# Shaping a nanobody against an Actinotalea SurA-domain protein

The target is a SurA N-terminal domain-containing protein from Actinotalea.

Target sequence: MRVRTAAAVAAATTTAMLVAGCSTTPGAAAVVEGRTITQSTLDAAQQDLAPIFQGVDARTVLVGLIVAPYFLEAAAENGVAVSEEQAVEVVNQGLAESGQELPELSEGALEVLRFSLASQSLQQLEDAPAIISEVEAEIFEADVTINPRYGELDPETGQITAETLPWLHVGE

Starting nanobody, numbered sequentially: QVQLVETGGGLVQPGGSLRLSCTASGFIFELYAMTWYRQAPGKQRELVAVIGAFGSRTNYTDSVRGRFTISRDNTKNMVYLQMNSLKPEDTAVYYCNVDNSDSWGQGTQVTVSS

In silico complex, binder last:
Amino acid sequence: MRVRTAAAVAAATTTAMLVAGCSTTPGAAAVVEGRTITQSTLDAAQQDLAPIFQGVDARTVLVGLIVAPYFLEAAAENGVAVSEEQAVEVVNQGLAESGQELPELSEGALEVLRFSLASQSLQQLEDAPAIISEVEAEIFEADVTINPRYGELDPETGQITAETLPWLHVGE
Amino acid sequence: QVQLVETGGGLVQPGGSLRLSCTASGFIFELYAMTWYRQAPGKQRELVAVIGAFGSRTNYTDSVRGRFTISRDNTKNMVYLQMNSLKPEDTAVYYCNVDNSDSWGQGTQVTVSS
Repeated sequence: MRVRTAAAVAAATTTAMLVAGCSTTPGAAAVVEGRTITQSTLDAAQQDLAPIFQGVDARTVLVGLIVAPYFLEAAAENGVAVSEEQAVEVVNQGLAESGQELPELSEGALEVLRFSLASQSLQQLEDAPAIISEVEAEIFEADVTINPRYGELDPETGQITAETLPWLHVGE
Repeated sequence: QVQLVETGGGLVQPGGSLRLSCTASGFIFELYAMTWYRQAPGKQRELVAVIGAFGSRTNYTDSVRGRFTISRDNTKNMVYLQMNSLKPEDTAVYYCNVDNSDSWGQGTQVTVSS
């Protein structure tokens, strides 16, 4: 009988010495399973998307950057992968109606647009509810650390909110 | 601008059902949680139901849990509220909203009366 015992526990405790609780890597907006989303990446993405979409704030873009890899992977696994070229083409078509040309988009902005298209493509599949539910479960089981200046991820809504809003009374 | 249009309200007898719809535009719909609120005469607007951005996580105020079902269709930018076993105390104007925004539609009146 192989029993994994106390020796592994002792090694793990030393890495917890930096338990500042709310601390993230300097300059980070979030860290997701070791992937760093920098504040500069977030700011560039918001700056790029704000002229195209109303209501685009830092918290919303950050959610998009956090979730995009999971949706993009699910889209690829289900035969509806989304390329950067496809995302650019969709935005170009929308802007052409207004007579505008698409500026060059930052990597973060492109990733949010790819997420949007991937989400829409997945929703067209017959088993979309099961696929989306699985993706959502993966996101909320992931090790996500969010810079406190943006708030906390709400597992009920998938939104990043400022510190608890007392009048909402939505789950504890 | 964020625009929200609620439909599907009406007059119904106690025990009846209604399905409310909300059409949303002006934002990237699939990045936002959506909520239904209601406001009875002389009362403050109260939360009824919430659905997460991705569609699988939901929650309800206690008075409607088990009777109401919130759902969404991200390909059509629509949110729904299926209301079953309606009671007179469910009488209110129902509103949908995005991420607790200041943008509100006209709402849709639900009246439950014998």

Every structure and binding change here is a computational prediction rather than an experimental observation.

## The binder's CDR1 and CDR2 loops

What is the predicted binding outcome of Phe54Asp in the starting binder? A reduction. Phe54, in CDR2, nestles against target Val67, Phe71, Phe115 and Glu136, whereas the variant has no reliable modelled pose. Aspartate probably suits this site poorly, bringing a negative charge to a largely oily pocket beside a glutamate.

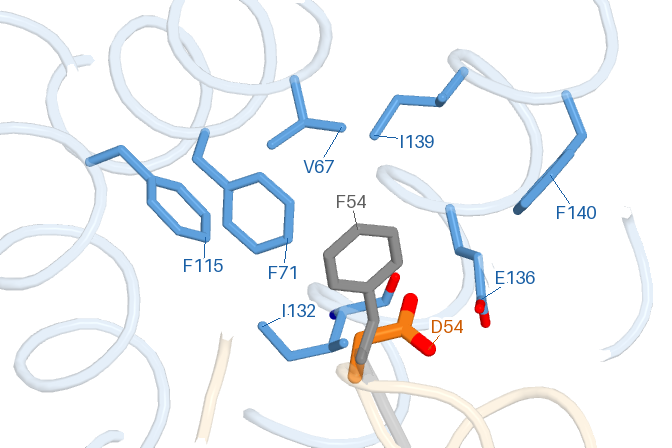
Phe54Asp is overlaid on the earlier pose near target Val67, Phe71, Phe115 and Glu136, with the old side chain gray, the new one orange and target residues blue. In every panel, a dashed line is a polar contact in that particular model; only those that persist from model to model count as bonds in the text.

Is the Ala33Ile variant expected to keep, gain or lose binding? It is likely to keep it. Ala33, in CDR1, touches target Thr157 and Gln159. Isoleucine retains only Gln159, while the binder shifts and its Arg57 hydrogen-bonds to the backbone of target Glu156. These changes may cancel out, and the starting design remains the best design so far.

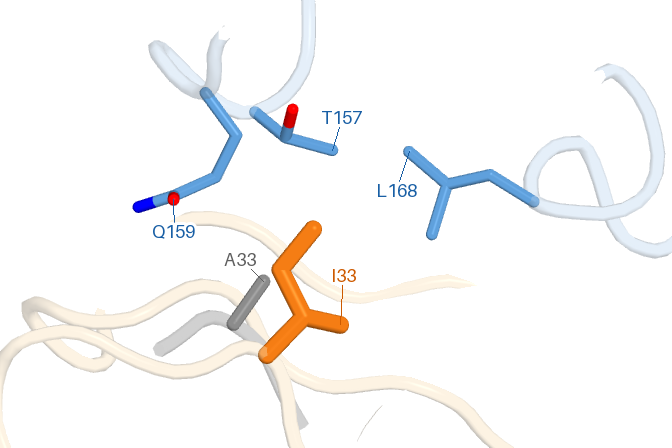
Ala33Ile is shown with target Thr157, Gln159 and Leu168.

Which direction does predicted binding move with Ile28Lys + Leu31Thr + Ser56Asp + Arg57Ser? Downward. In CDR1, Ile28 rests on target Phe53, and Leu31 on Thr60 and Phe115. In CDR2, Ser56 hydrogen-bonds to target Glu136 and Arg57 lies against Phe140. The variant finds no dependable pose. Lost hydrophobic surface and an acid facing Glu136 are plausible causes, but their effects cannot be separated.

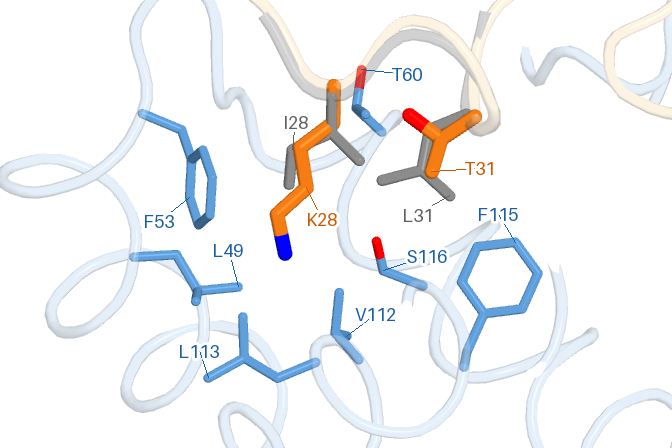
Leu31Thr and Ile28Lys are overlaid on the earlier pose near target Phe53, Thr60 and Phe115.

What is the modelled net effect of Glu30Phe? A net loss in binding. Glu30, in CDR1, sits against a target helix at Phe115 and hydrogen-bonds to Ser116 and Gln120. With phenylalanine the pose is uncertain, suggesting that this spot needs a polar group that the ring cannot supply.

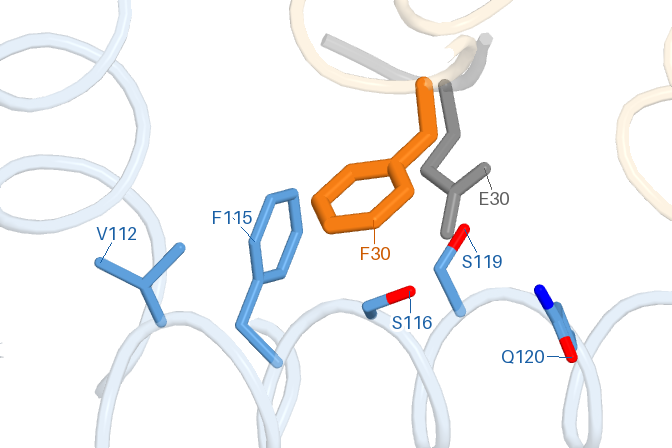
Glu30Phe is shown with target Phe115, Ser116 and Gln120.

Can Thr58Asp go in without a predicted cost to binding? Yes, binding is expected to hold steady. Thr58, in CDR2, only grazes target Glu156, and aspartate makes no lasting contact. The position appears peripheral, and the substitution is not carried forward.

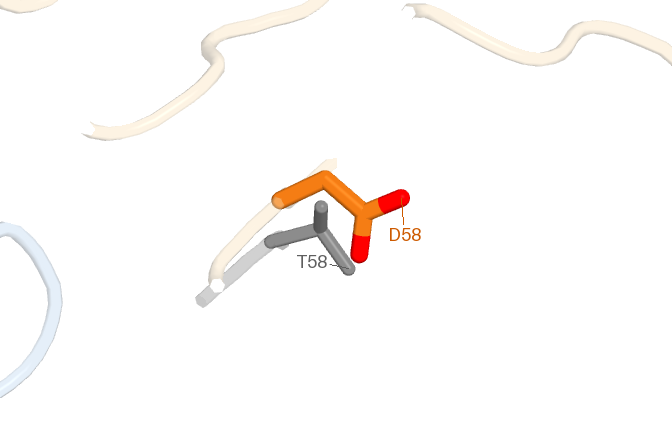
Thr58Asp is shown with no target residue close enough to draw.

## CDR3 and the target loop at Thr157

Say we engineer Asp99His into the binder: is the prediction a gain, a loss or no real change? A large gain. Asp99, in CDR3, has no stable target contact, while histidine settles against target Thr157. Binder Ala33 and Asn74 gain backbone hydrogen bonds to target Gln159 and Gln123, although Gln1, Arg57 and Thr75 lose contacts.

The ring may help fill a gap, and removing a negative charge may also help near this acidic target loop. This variant becomes the best design so far.

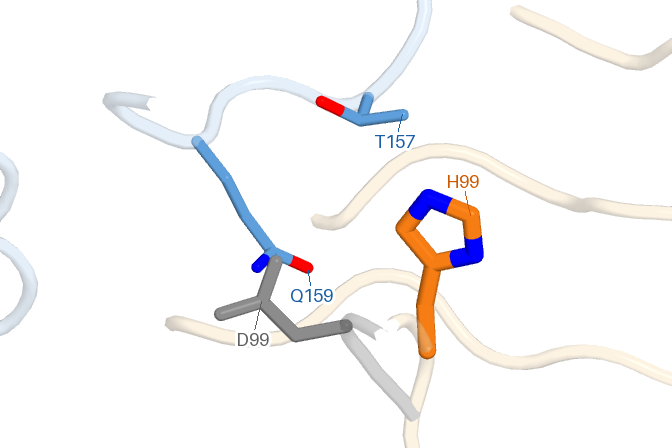
Asp99His is shown with target Thr157 and Gln159.

## The helical face around target Phe115

What binding outcome is computed for Ile28Leu + Glu30Arg + Leu31Phe + Phe54Ile? A large reduction. The original residues cover target Phe53, Thr60 and the pocket around Phe115, with Glu30 supplying hydrogen bonds. No convincing pose emerges for the variant. Staying hydrophobic at binder positions 28, 31 and 54 does not preserve the fit here, though altered shapes and the charge reversal at 30 could each be responsible.

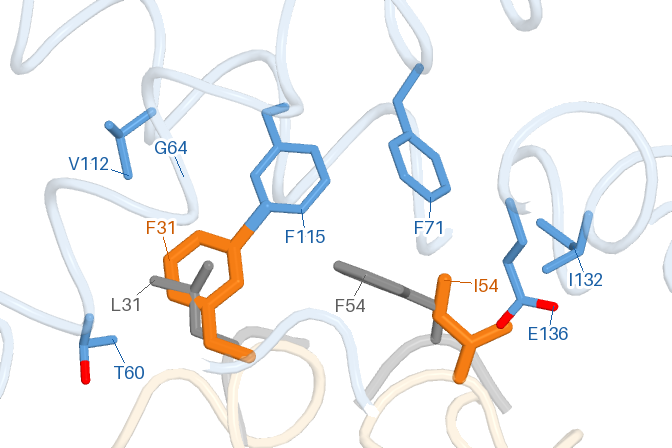
Phe54Ile and Leu31Phe are shown with target Thr60, Phe71, Phe115 and Glu136.

Is Leu31Lys expected to keep, gain or lose binding? It is likely to lose a great deal. Leu31 tucks against target Thr60 and Phe115, and the lysine variant cannot be placed reliably. Burying a charge on this mostly nonpolar surface is probably costly.

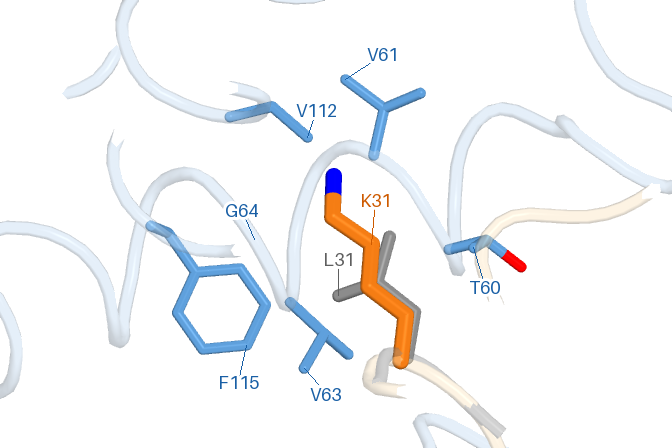
Leu31Lys is overlaid on the earlier pose near target Thr60, Val63 and Phe115.

Which way does modelled binding move with Phe54Met? Downward. Methionine still reaches target Phe71 and Glu136 but gives up Val67 and Phe115. A flexible hydrophobic chain apparently fills this pocket less well than a broad, flat ring.

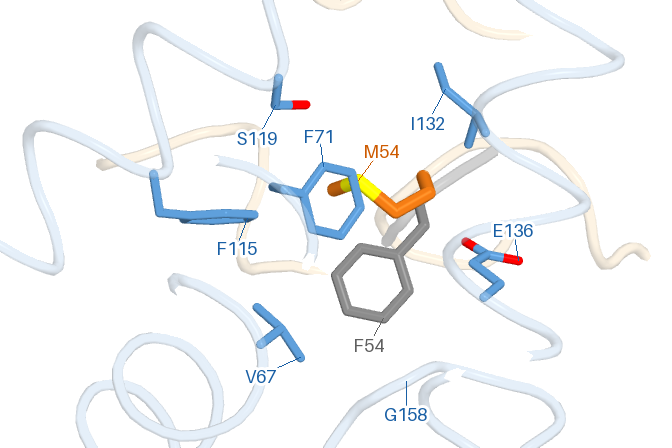
Phe54Met is shown with target Val67, Phe71, Phe115 and Glu136.

What net effect is predicted when the best design so far receives Gly26Leu + Phe27Trp + Ile28Met + Leu31Tyr? A large net loss in binding. Trp27 reaches target Leu49, Phe53, Val56 and Leu113, Met28 moves from Phe53 toward Phe115, and Tyr31 trades Thr60 for Val63.

However, the pose shifts, position 26 loses its backbone hydrogen bond to target Gln54, and binder Glu30 loses its bonds to Ser116 and Gln120. The enlarged CDR1 may gain packing at the expense of these polar anchors, with no single substitution identifiable as the cause.

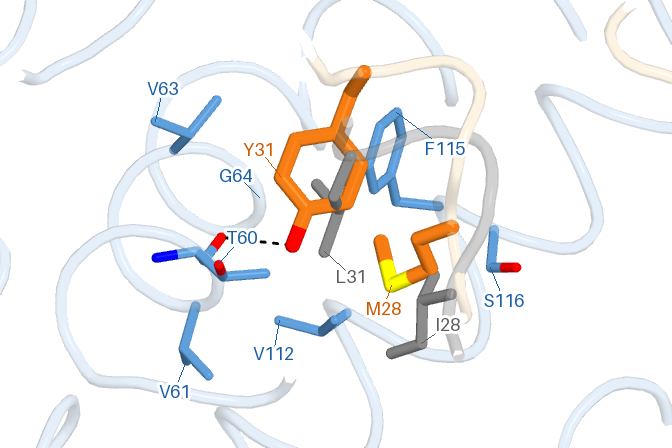
Leu31Tyr and Ile28Met are shown with target Thr60, Val63, Val112 and Phe115.

Can Glu30Gln go in without a predicted cost to binding? Yes, binding is expected to improve. Glutamine keeps the hydrogen bond to target Ser116 and the contact with Phe115, and lies against Ser119 and Gln120 instead of bonding to the latter. Binder Asn74 exchanges target Gln123 for a hydrogen bond to Ser119.

A neutral amide is probably easier to bury than a carboxylate, and unlike phenylalanine it can still hydrogen-bond. This variant, carrying Gln30 and His99, is now the best design so far.

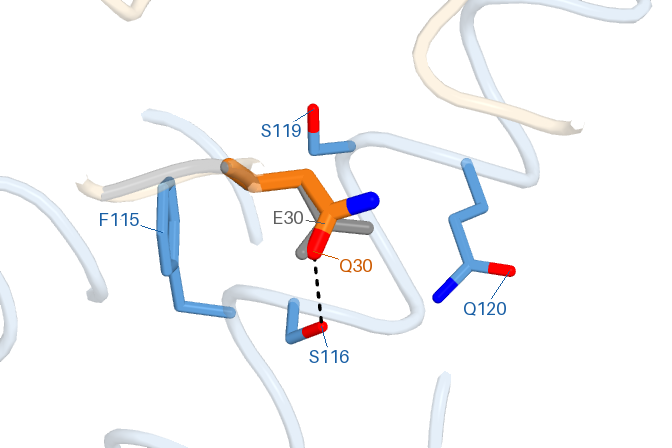
Glu30Gln is shown with target Phe115, Ser116, Ser119 and Gln120.

Say we introduce Phe54Gln: is the prediction a gain, a loss or no real change? A loss. The glutamine hydrogen-bonds to target Ser119 and, through its backbone, to Gln123, but leaves Val67 and Phe115. Binder Gly26 and Tyr32 also lose bonds to the target backbone. The new polar contacts seem a poor exchange for aromatic packing.

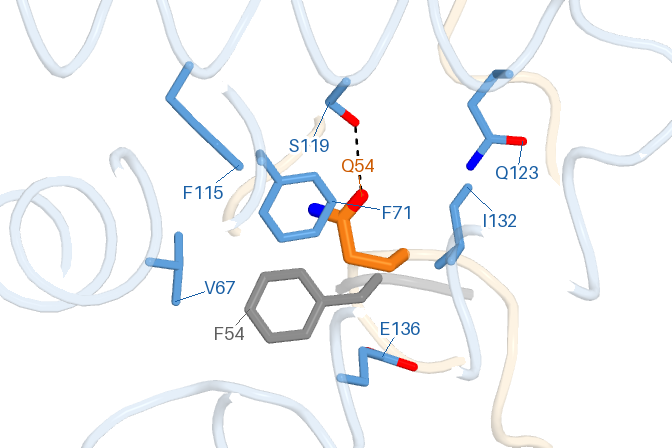
Phe54Gln is shown with target Val67, Phe115, Ser119 and Gln123.

## The surfaces flanking the helical face

What is the predicted binding outcome of Phe27Thr + Ile28Trp + Tyr32Ser + Asn100Arg? An improvement. Where Ile28 meets only target Phe53, tryptophan spreads across Phe53, Val56, Thr60 and Val112, and its backbone bonds to that of Gln54. In CDR3, Asn100 hardly reaches the target, whereas arginine forms a salt bridge with Glu163.

Position 27 stays marginal, and Ser32 gives up tyrosine's contacts with target Gly55 and Thr60 as the pose shifts. The broader packing and the charge pair are plausible contributors, but neither is isolated. All four substitutions enter the best design so far.

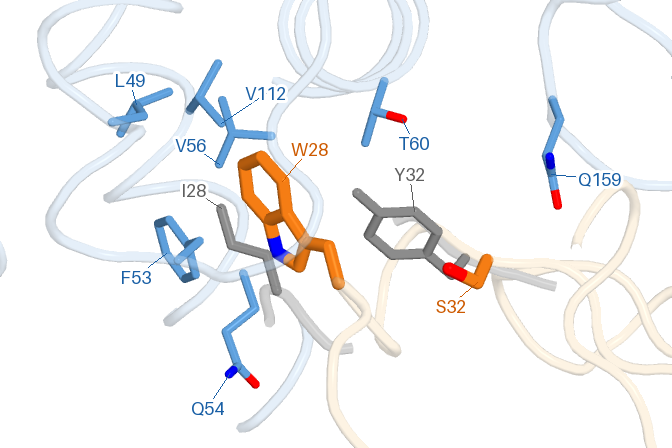
Ile28Trp and Tyr32Ser are shown with target Phe53, Val56, Thr60, Val112 and Gln159.

Is Val50Tyr expected to keep, gain or lose binding? It is likely to lose heavily. Val50, in CDR2, fits against target Glu156, Leu165 and Trp167. Tyrosine bonds to the backbone of Glu156 and Thr157 but abandons Leu165 and Trp167. Binder Ala33, Ala53 and Asn59 also lose their hydrogen bonds to this stretch, suggesting that the larger ring disrupts a close fit.

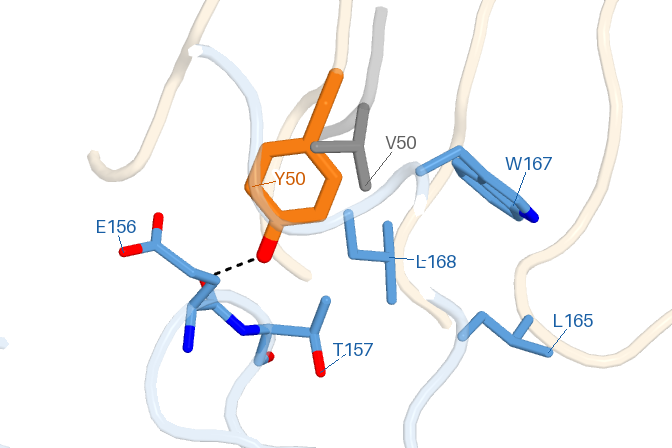
Val50Tyr is shown with target Glu156, Thr157, Leu165 and Trp167.

Which direction does computed binding take with Thr27Tyr + Phe54Leu + Gly55Thr + Ser56Val? Sharply downward. Binder Thr27 and Gly55 only brush the target, but Phe54 fills its pocket, and Ser56 touches target Ile132 and Ser133 while hydrogen-bonding to Glu136. The variant has no trustworthy pose. Losing the ring and hydroxyl, or the turn flexibility that glycine offers, could each contribute.

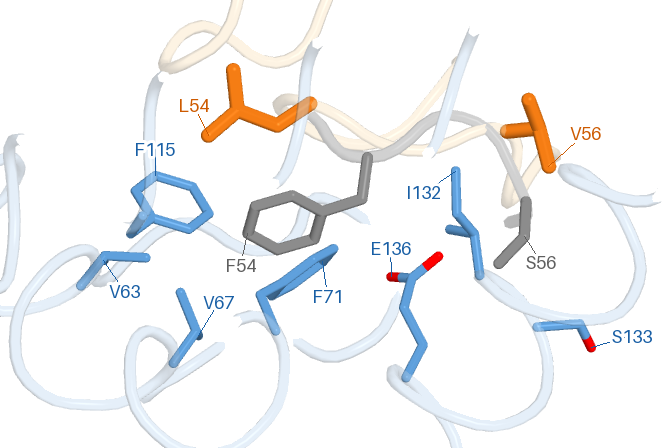
Phe54Leu and Ser56Val are overlaid on the earlier pose near target Phe71, Phe115, Ile132 and Glu136.

What is the modelled net effect of Asn59Gly? A large net loss in binding. Asn59, in CDR2, hydrogen-bonds to target Glu156 and leans on Trp167. Glycine does neither, and a new contact between binder Leu31 and target Gly64 does not compensate. The asparagine appears to be an important anchor.

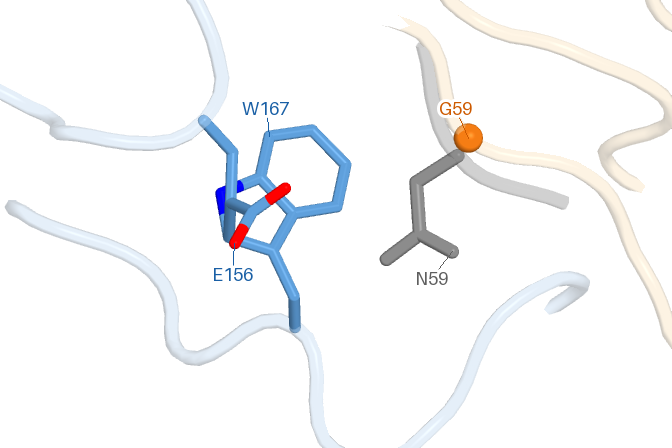
Asn59Gly is shown with target Glu156 and Trp167.

Can Trp28Ile + Gln30Glu + His99Asp + Arg100Asn go in without a predicted cost to binding? No, binding is expected to drop steeply. These substitutions restore starting residues. Ile28 loses target Val112 and the backbone bond to Gln54, while Glu30 bonds to the Ser116 side chain but no longer its backbone.

Asp99 surrenders histidine's packing against target Thr157, Gln159 and Leu165, and Asn100 touches Leu165 but forfeits the Glu163 salt bridge. The result agrees with the earlier gains without showing each position's share, and the reversions are discarded.

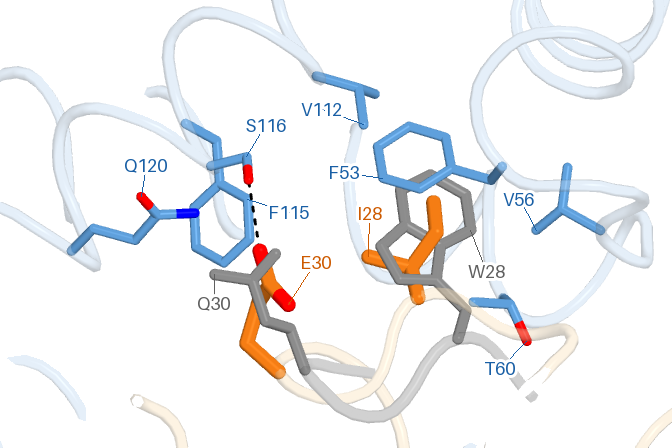
Trp28Ile and Gln30Glu are shown with target Phe53, Val112, Phe115 and Ser116.

## What this target wants from a binder

The best design overall carries Phe27Thr + Ile28Trp + Glu30Gln + Tyr32Ser + Asp99His + Asn100Arg. It is predicted to bind far better than the starting design, and its interface is modelled with confidence.

Final sequence: QVQLVETGGGLVQPGGSLRLSCTASGTWFQLSAMTWYRQAPGKQRELVAVIGAFGSRTNYTDSVRGRFTISRDNTKNMVYLQMNSLKPEDTAVYYCNVHRSDSWGQGTQVTVSS

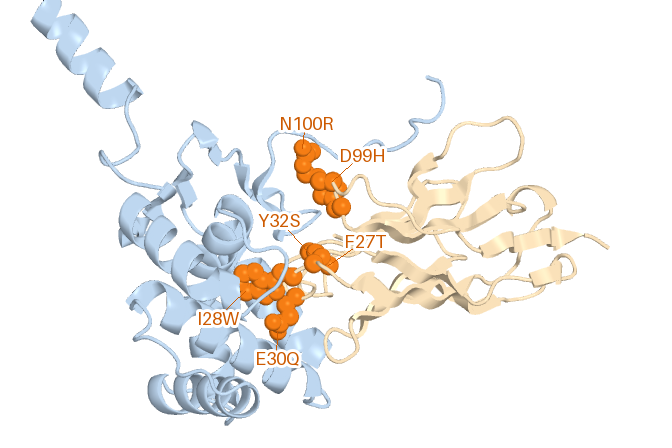
The final complex shows the target in pale blue and the binder in pale orange, with side chains that differ from the start as orange spheres.

On the target's helical face, the predictions favor the binder's aromatic Phe54 in the pocket of Val67, Phe71 and Phe115, nonpolar Leu31 against Thr60 and Phe115, and neutral, polar Gln30 at Ser116. Along the target stretch from Glu156 to Trp167, they favor the binder's compact Val50, hydrogen-bonding Asn59, and His99 in place of an acid.

Binder Trp28 on the target's Phe53 patch, Arg100 opposite Glu163 and Ser56 beside Glu136 also suit their sites, though they are tested only in combinations. Positions 33 and 58 each tolerate the one substitution tried.

The predictions argue against charge at binder positions 31 and 54, replacing the Phe54 ring, aromatic bulk at 30 or 50, and removing the Asn59 side chain. They also disfavor new contacts that come at the cost of established packing and hydrogen bonds.